# Shaping a Minibinder Against the Thauera Tail Terminator

The starting design is a 71-residue, three-helix minibinder that lays its first two helices across the strands and neighbouring loops of its target, the tail terminator from Thauera. All structures and outcomes here are computed predictions, untested by experiment.

Target sequence: MAAEPIDFMALEPLLLDRLRAALPAHVHVLAARDLAGLTEGTQLTPAVHVLYRDYRPGRAPASGWEELDQLWLTVIAVRNVSTLSTNEAVRADAGPLMGAVIGALGGWRPDLRGYKPLSLDGAPAAGYRAGFGYFPLGWRAPMRVRAACTGEP

Starting design: GEESFLLFILFIILSEANYDPEFKKDLESAFDEDFDFAVKFVASAAGIDEKELKKYKPEIKKIVFEYLEKN

This is the structural model for those sequences.
């Protein structure tokens, strides 16, 4: 019997729940799918966007298990609307939120079989446009999956 | 993946279109500038080649302009 299929996106709801519990209530935590709602004309800032990026092979498999690293992004989006809006003002608004996201996810072990604690896997360059700031954080989520032909029911 | 990146590019462009009163004064130029920014940002954040995202420019443009017609 083949093992049950692994849902590579099973981590997404846990990431959303973790961030919503850790961040202030006014911060919007959004999956990529939530962006389809922009047609209502409402822009949600401050926000943390959770995006699945990719995966890469992990360490060599151990005894019937494959290891891989899922790569995720959390993109913090903020807007400073003051008349003196600058990149510095946007950075000041984003700083505490970046710290809160790192504190919430760094070292956190998802309650999901096969996952190891998340670790920060880079902070790609911030982007600034029209008073918005976008601050990405990369996350490595190591996981183990059973080999496809293990025979476990 | 790629779909998530394209959706976030749309988010960037639509957010700026909603908050920038100058966006609608020259839609072609404003879209080109925001699209270039969004692709550069997302490709850098995701560690992929901009070319993988630029090929979707006509589709993204259609979505953005249709959104702006309705709003």
């Amino acid at each position: 019997m083949a093992a049950e299929p692994i849902d590579f996106m099973a981590l997404e709801p846990l990431l959303l729940d973790r961030l919503r519990a850790a961040l202030p209530a006014h911060v919007h935590v959004l999956a990529a799918r939530d962006l389809a709602g922009l047609t209502e004309g409402t822009q949600l800032t401050p926000a943390v966007h959770v995006l699945y990026r990719d995966y890469r092979p992990g360490r060599a498999p151990a005894s019937g298990w494959e290891e891989l690293d899922q790569l995720w992004l959390t993109v913090i989006a903020v807007r400073n609307v003051s008349t003196l809006s600058t990149n510095e003002a946007v950075r000041a608004d984003a700083g505490p939120l970046m710290g809160a996201v790192i504190g919430a996810l760094g070292g956190w072990r998802p309650d999901l079989r096969g996952y190891k604690p998340l670790s920060l896997d880079g902070a790609p360059a911030a982007g600034y446009r029209a008073g918005f700031g976008y601050f990405p954080l990369g996350w490595r989520a190591p996981m183990r999956v059973r080999a496809a032909c293990t025979g476990e029911p | 993946g790629e779909e998530s990146f394209l959706l976030f590019i749309l988010f960037i462009i639509l957010s700026e279109a909603n908050y920038d009163p100058e966006f609608k004064k020259d839609l072609e130029s404003a879209f080109d500038e925001d699209f270039d920014f969004a692709v550069k940002f997302v490709a850098s954040a995701a560690g992929i080649d901009e070319k993988e995202l630029k090929k979707y420019k006509p589709e993204i443009k259609k979505i953005v302009f249709e959104y702006l017609e309705k709003n």

On binder helix 1, Phe8 rests against target His49, Leu51, Val75 and Tyr134, while Tyr19 meets target Gln43, Arg79 and Phe132. Helix 2 sets Phe37 and Phe41 on the target surface around Gly127 and Tyr134. The binder's Glu16, Glu33 and Asp34 form salt bridges with target Arg129, and helix 3 reaches a target loop through its Tyr67. Each variant is made from, and compared with, the baseline, meaning the best design so far.

## The charged patch and the aromatic face

Arginine in place of binder Glu16 seems to hurt predicted binding badly. The glutamate pairs with target Arg129 and lies against Ala130 and Phe132, whereas the variant cannot be placed reliably on the target. Trading an existing salt bridge for a bulky positive group may be the cause. The starting design remains the baseline.

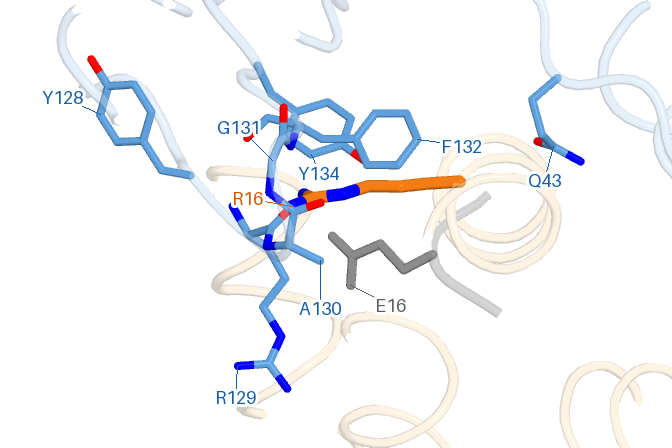
Arginine in place of Glu16, overlaid on the baseline pose near target Arg129 and Phe132, with the old side chain gray, the new one orange and target residues blue. Dashes in these pictures mark polar contacts in a single prediction; some don't hold up in repeat predictions, and the text doesn't count them.

Lysine in place of binder Phe11, with leucine in place of Phe37, is expected to weaken binding greatly. The first ring covers target Leu35, Leu38 and His49, and the second spans Gly127 to Arg129 and Tyr134. No dependable complex emerges. Either a charge among leucines or the loss of a flat ring could be responsible.

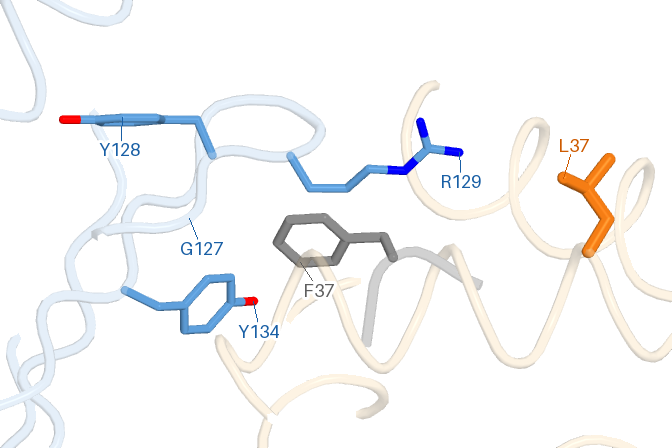
Leucine in place of Phe37, overlaid on the baseline pose beside target Gly127, Arg129 and Tyr134.

For leucine in place of binder Phe8 and tyrosine in place of Phe41, the prediction is that binding worsens. Leucine keeps target His49, Leu51 and Val75 but no longer reaches Tyr134. Tyrosine hydrogen-bonds to the backbone of target Ala125 and Tyr134 but leaves Val75. The new bonds apparently do not repay the losses, though the two changes cannot be judged separately.

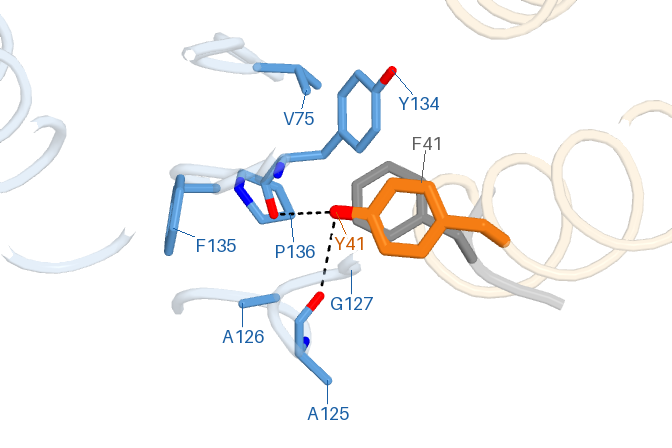
Tyrosine in place of Phe41, among target Val75, Ala125, Tyr134 and Pro136.

## Along the first helix

The verdict on histidine in place of binder Phe11, with proline in place of Ser15: predicted binding is about the same. Histidine keeps the old ring's partners. Proline rests on target Thr42 and Gln43, giving up serine's hydrogen bond to Gln43 and its contact with Phe132. Proline usually strains a helix, and the contacts do not explain its tolerance here. Neither change is kept from this variant.

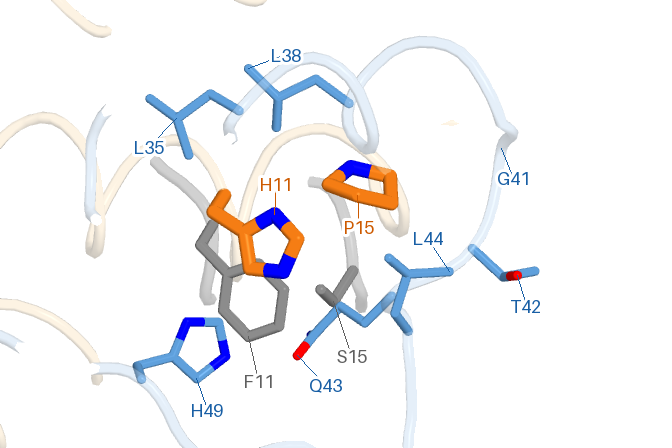
Histidine and proline in place of Phe11 and Ser15, near target Leu35, Gln43 and His49.

With asparagine in place of binder Gly1 and histidine in place of Phe11, the complex is predicted to form more readily. Asparagine keeps the backbone pairing with target Tyr52, though not Arg53. Histidine holds target Leu35 and His49 but releases Leu38, and binder Asn18 gains a hydrogen bond to the backbone of target Gly41. A better fit along that loop may contribute, but neither change can take the credit alone. Both enter the baseline.

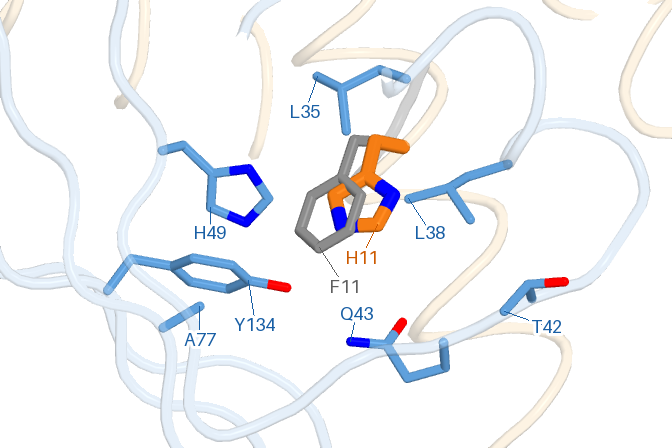
Histidine in place of Phe11, near target Leu35, Leu38, Gln43 and His49.

Valine in place of Ser15 is predicted to leave the binder far less able to bind. Serine hydrogen-bonds to target Gln43 and touches Phe132. Valine finds no lasting partner, the binder shifts, and bonds to target Tyr52 and Gly41 disappear. Since the proline variant also loses the Gln43 bond at little cost, valine's branched shape is the likelier problem.

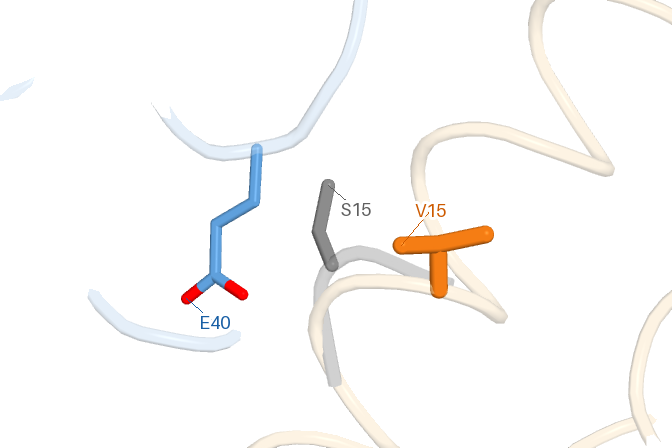
Valine in place of Ser15, with target Glu40 and the earlier binder overlaid on the new pose.

Alanine in place of binder Glu16, with asparagine in place of Tyr19, seems to hurt modelled binding severely. In this baseline, the glutamate touches target Arg129 and Ala130, and the tyrosine covers Arg79, Ala130 and Phe132. With both shortened, no convincing arrangement is found.

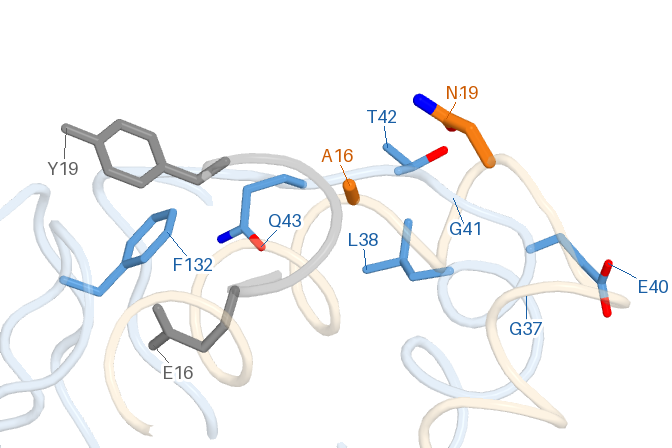
Alanine and asparagine in place of Glu16 and Tyr19, overlaid on the baseline pose with target Gly41, Gln43 and Phe132.

Asparagine in place of binder Tyr19, on its own, is expected to weaken binding greatly. The binder again lacks a reliable position, so this change suffices without the alanine. A small amide probably cannot replace the broad ring lying against target Arg79 and Phe132.

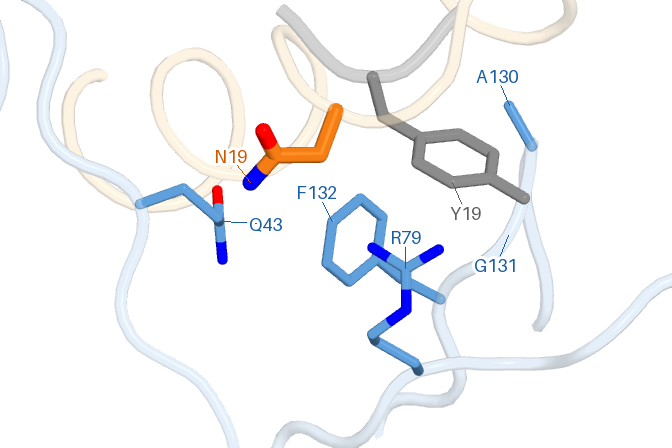
Asparagine in place of Tyr19, overlaid on the baseline pose near target Arg79, Ala130 and Phe132.

## Around target Arg129

For arginine in place of binder Phe37, computed binding worsens. The new residue touches target Arg129 and bonds to it through its own backbone, but abandons Gly127, Tyr128 and Tyr134. Binder Glu33 loses its salt bridge to that target arginine as Glu16 regains one. Lost ring packing and neighbouring positive charges plausibly account for the decline.

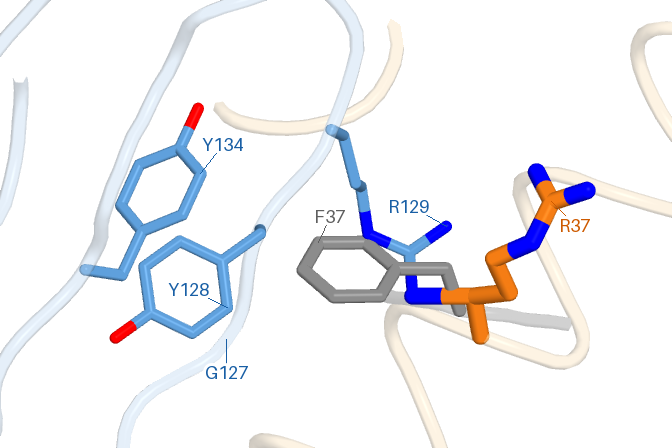
Arginine in place of Phe37, beside target Gly127, Tyr128, Arg129 and Tyr134.

The result for alanine in place of binder Leu14, with asparagine in place of Phe37: much poorer predicted binding. No trustworthy pose remains. Leu14 has no stable target contact in the baseline, so suspicion falls on the lost ring, although the leucine may support the binder's own fold.

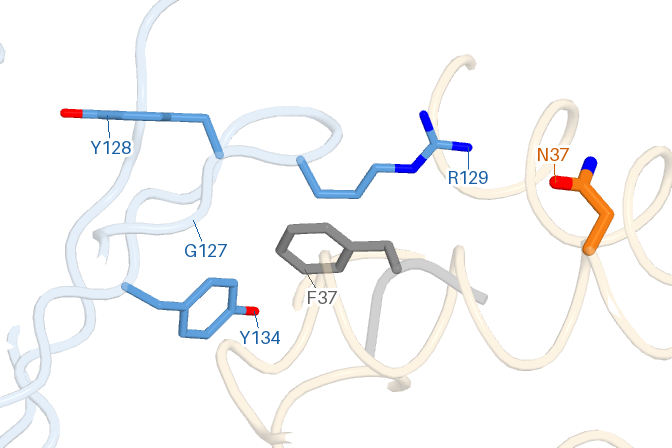
Asparagine in place of Phe37, overlaid on the baseline pose beside target Gly127, Arg129 and Tyr134.

With lysine in place of binder Glu16, the modelled complex forms about as readily. Lysine keeps the contact with target Ala130 despite lying near the like charge of Arg129. Positive charge is therefore not forbidden here. The contrast with arginine may reflect lysine's slimmer tip, or a baseline in which Glu16 has no salt bridge to lose. Glutamate stays.

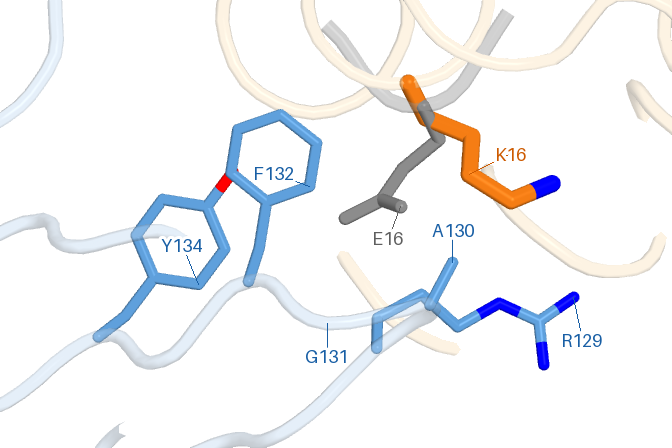
Lysine in place of Glu16, near target Arg129, Ala130 and Phe132.

## The third helix and the central rings

Arginine in place of Lys70 is predicted to leave the binder about as able to bind. The lysine, on helix 3, has no persistent target partner, and arginine only grazes target Glu40. The position seems too peripheral for this exchange to matter, and the change is not kept.

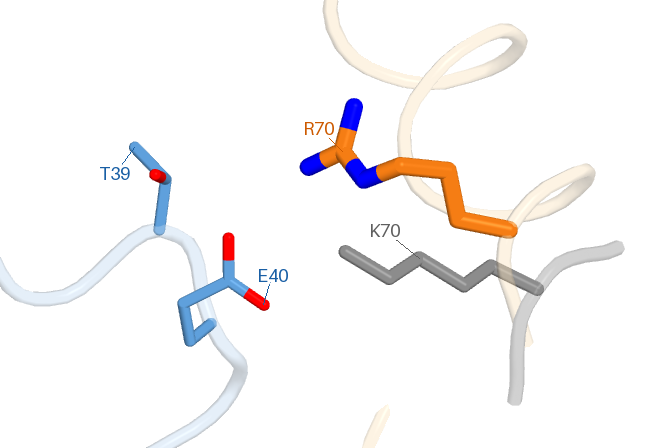
Arginine in place of Lys70, near target Thr39 and Glu40.

Asparagine in place of binder Tyr19, with leucine in place of Phe41, seems to hurt computed binding badly. Phe41 normally spans target Val75, Ala126, Gly127, Tyr134 and Pro136, but this variant has no well-defined placement. Because the asparagine does that alone, the effect of leucine is unknown.

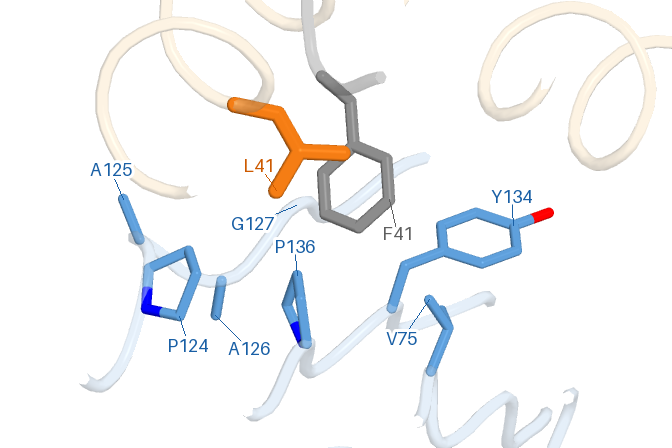
Leucine in place of Phe41, among target Val75, Ala126, Tyr134 and Pro136.

Glutamine in place of binder Tyr67 is expected to leave binding roughly as is. The tyrosine lies on target Glu40 and Gly41, while glutamine merely brushes Glu40. This ring at the rim appears dispensable, although a renewed salt bridge from binder Glu16 to target Arg129 may compensate. The baseline is unchanged.

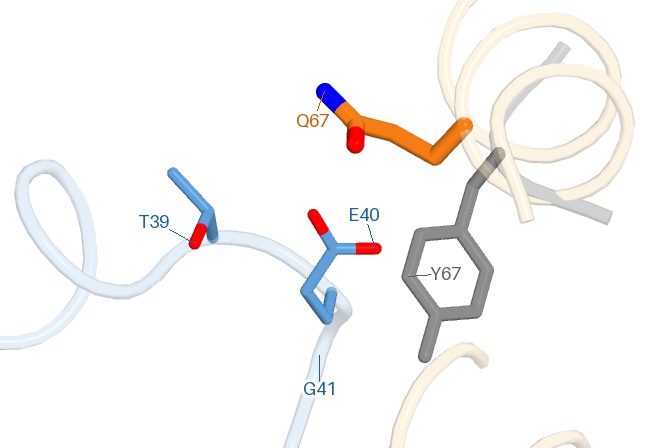
Glutamine in place of Tyr67, beside target Thr39, Glu40 and Gly41.

For serine in place of binder Asn1 and asparagine in place of Tyr19, predicted binding worsens sharply, with no credible complex. Residue 1 holds target Tyr52 through its backbone, which serine could also supply, so the missing tyrosine is the simpler explanation.

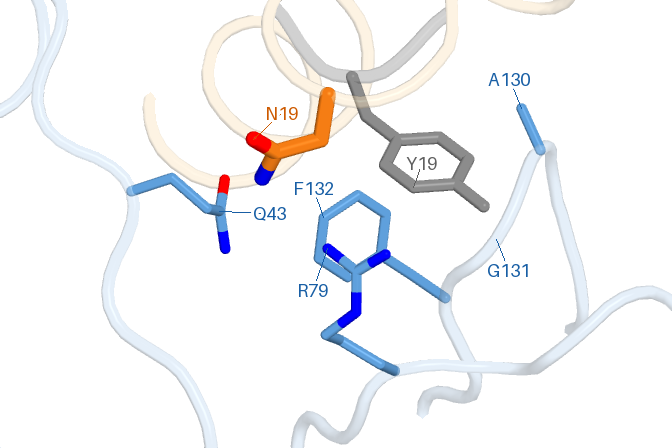
Asparagine in place of Tyr19, overlaid on the baseline pose near target Gln43, Arg79 and Phe132.

## Across the target's strands

The verdict on tyrosine in place of binder Phe37, with glutamine in place of Phe41: far poorer predicted binding. Both original rings meet target Gly127 and Tyr134, and the variant settles into no reliable pose. Polar glutamine may suit the greasy surface of target Val75 and Pro136 poorly, but the added hydroxyl could also contribute.

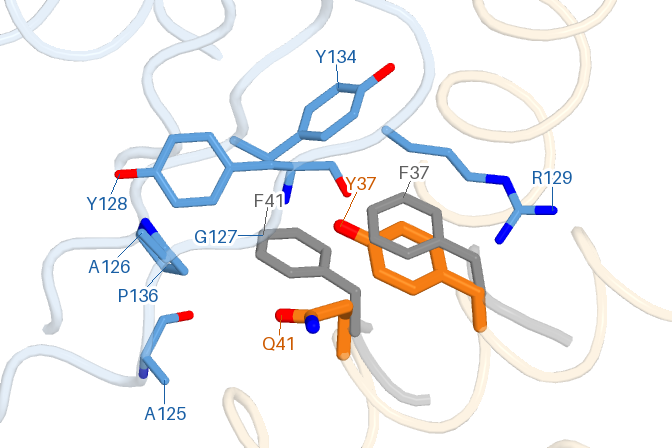
Tyrosine and glutamine in place of Phe37 and Phe41, overlaid on the baseline pose near target Gly127, Tyr134 and Pro136.

With histidine in place of binder Phe8 and tyrosine in place of Glu16, the complex is predicted to form much less readily. Phe8 sits among target Leu35, His49, Leu51, Val75 and Tyr134, a largely nonpolar site that may disfavor histidine. Tyrosine could also crowd target Arg129 and Ala130. The variant's placement is too uncertain to tell.

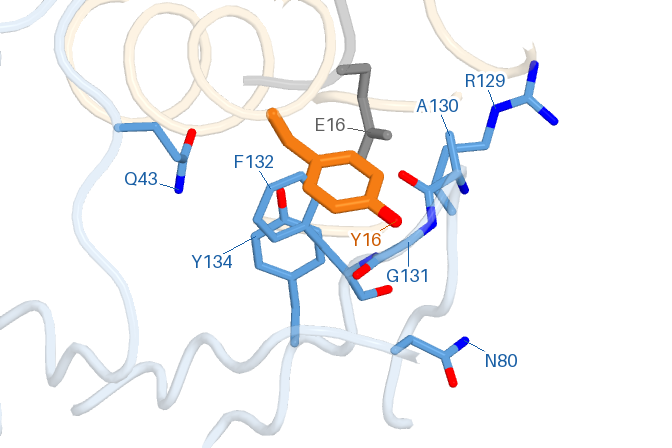
Tyrosine in place of Glu16, overlaid on the baseline pose near target Arg129, Ala130 and Phe132.

Asparagine in place of Asp34 is predicted to leave the binder better able to bind. On helix 2, a salt bridge to target Arg129 becomes a hydrogen bond. Binder Glu16 gains hydrogen bonds to the backbone of target Gly131 and Phe132, and binder Ala45 reaches target Leu73. Removing one charge from the acidic cluster may let Glu16 settle against that backbone. The change is kept.

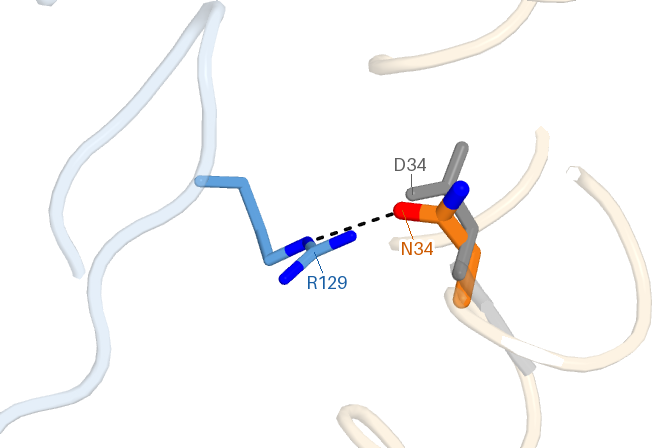
Asparagine in place of Asp34, beside target Arg129.

## The whole interface

The best design carries asparagine in place of Gly1, histidine in place of Phe11 and asparagine in place of Asp34. It is predicted to bind better than the start, with a confidently modelled interface.

Final design: NEESFLLFILHIILSEANYDPEFKKDLESAFDENFDFAVKFVASAAGIDEKELKKYKPEIKKIVFEYLEKN

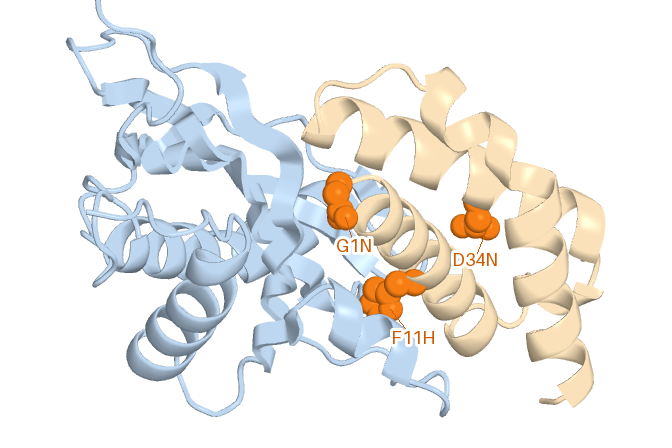
The final complex, with the target pale blue, the binder pale orange and side chains that differ from the start as orange spheres.

The predictions favor a binder that keeps Phe8, Tyr19, Phe37 and Phe41 against the target's strands. The evidence is direct for Tyr19 and Phe37, while that for Phe8 and Phe41 rests on contacts and paired changes. Around these rings they favor polar partners: a small serine at 15 for target Gln43, a neutral amide at 34 for target Arg129, and histidine at 11 together with asparagine at 1. Binder positions 67 and 70 appear more forgiving, and Glu16 accepts lysine in the one setting tried. The changes to avoid are valine at 15, arginine at 16 or 37, and replacement of the central rings with small polar side chains.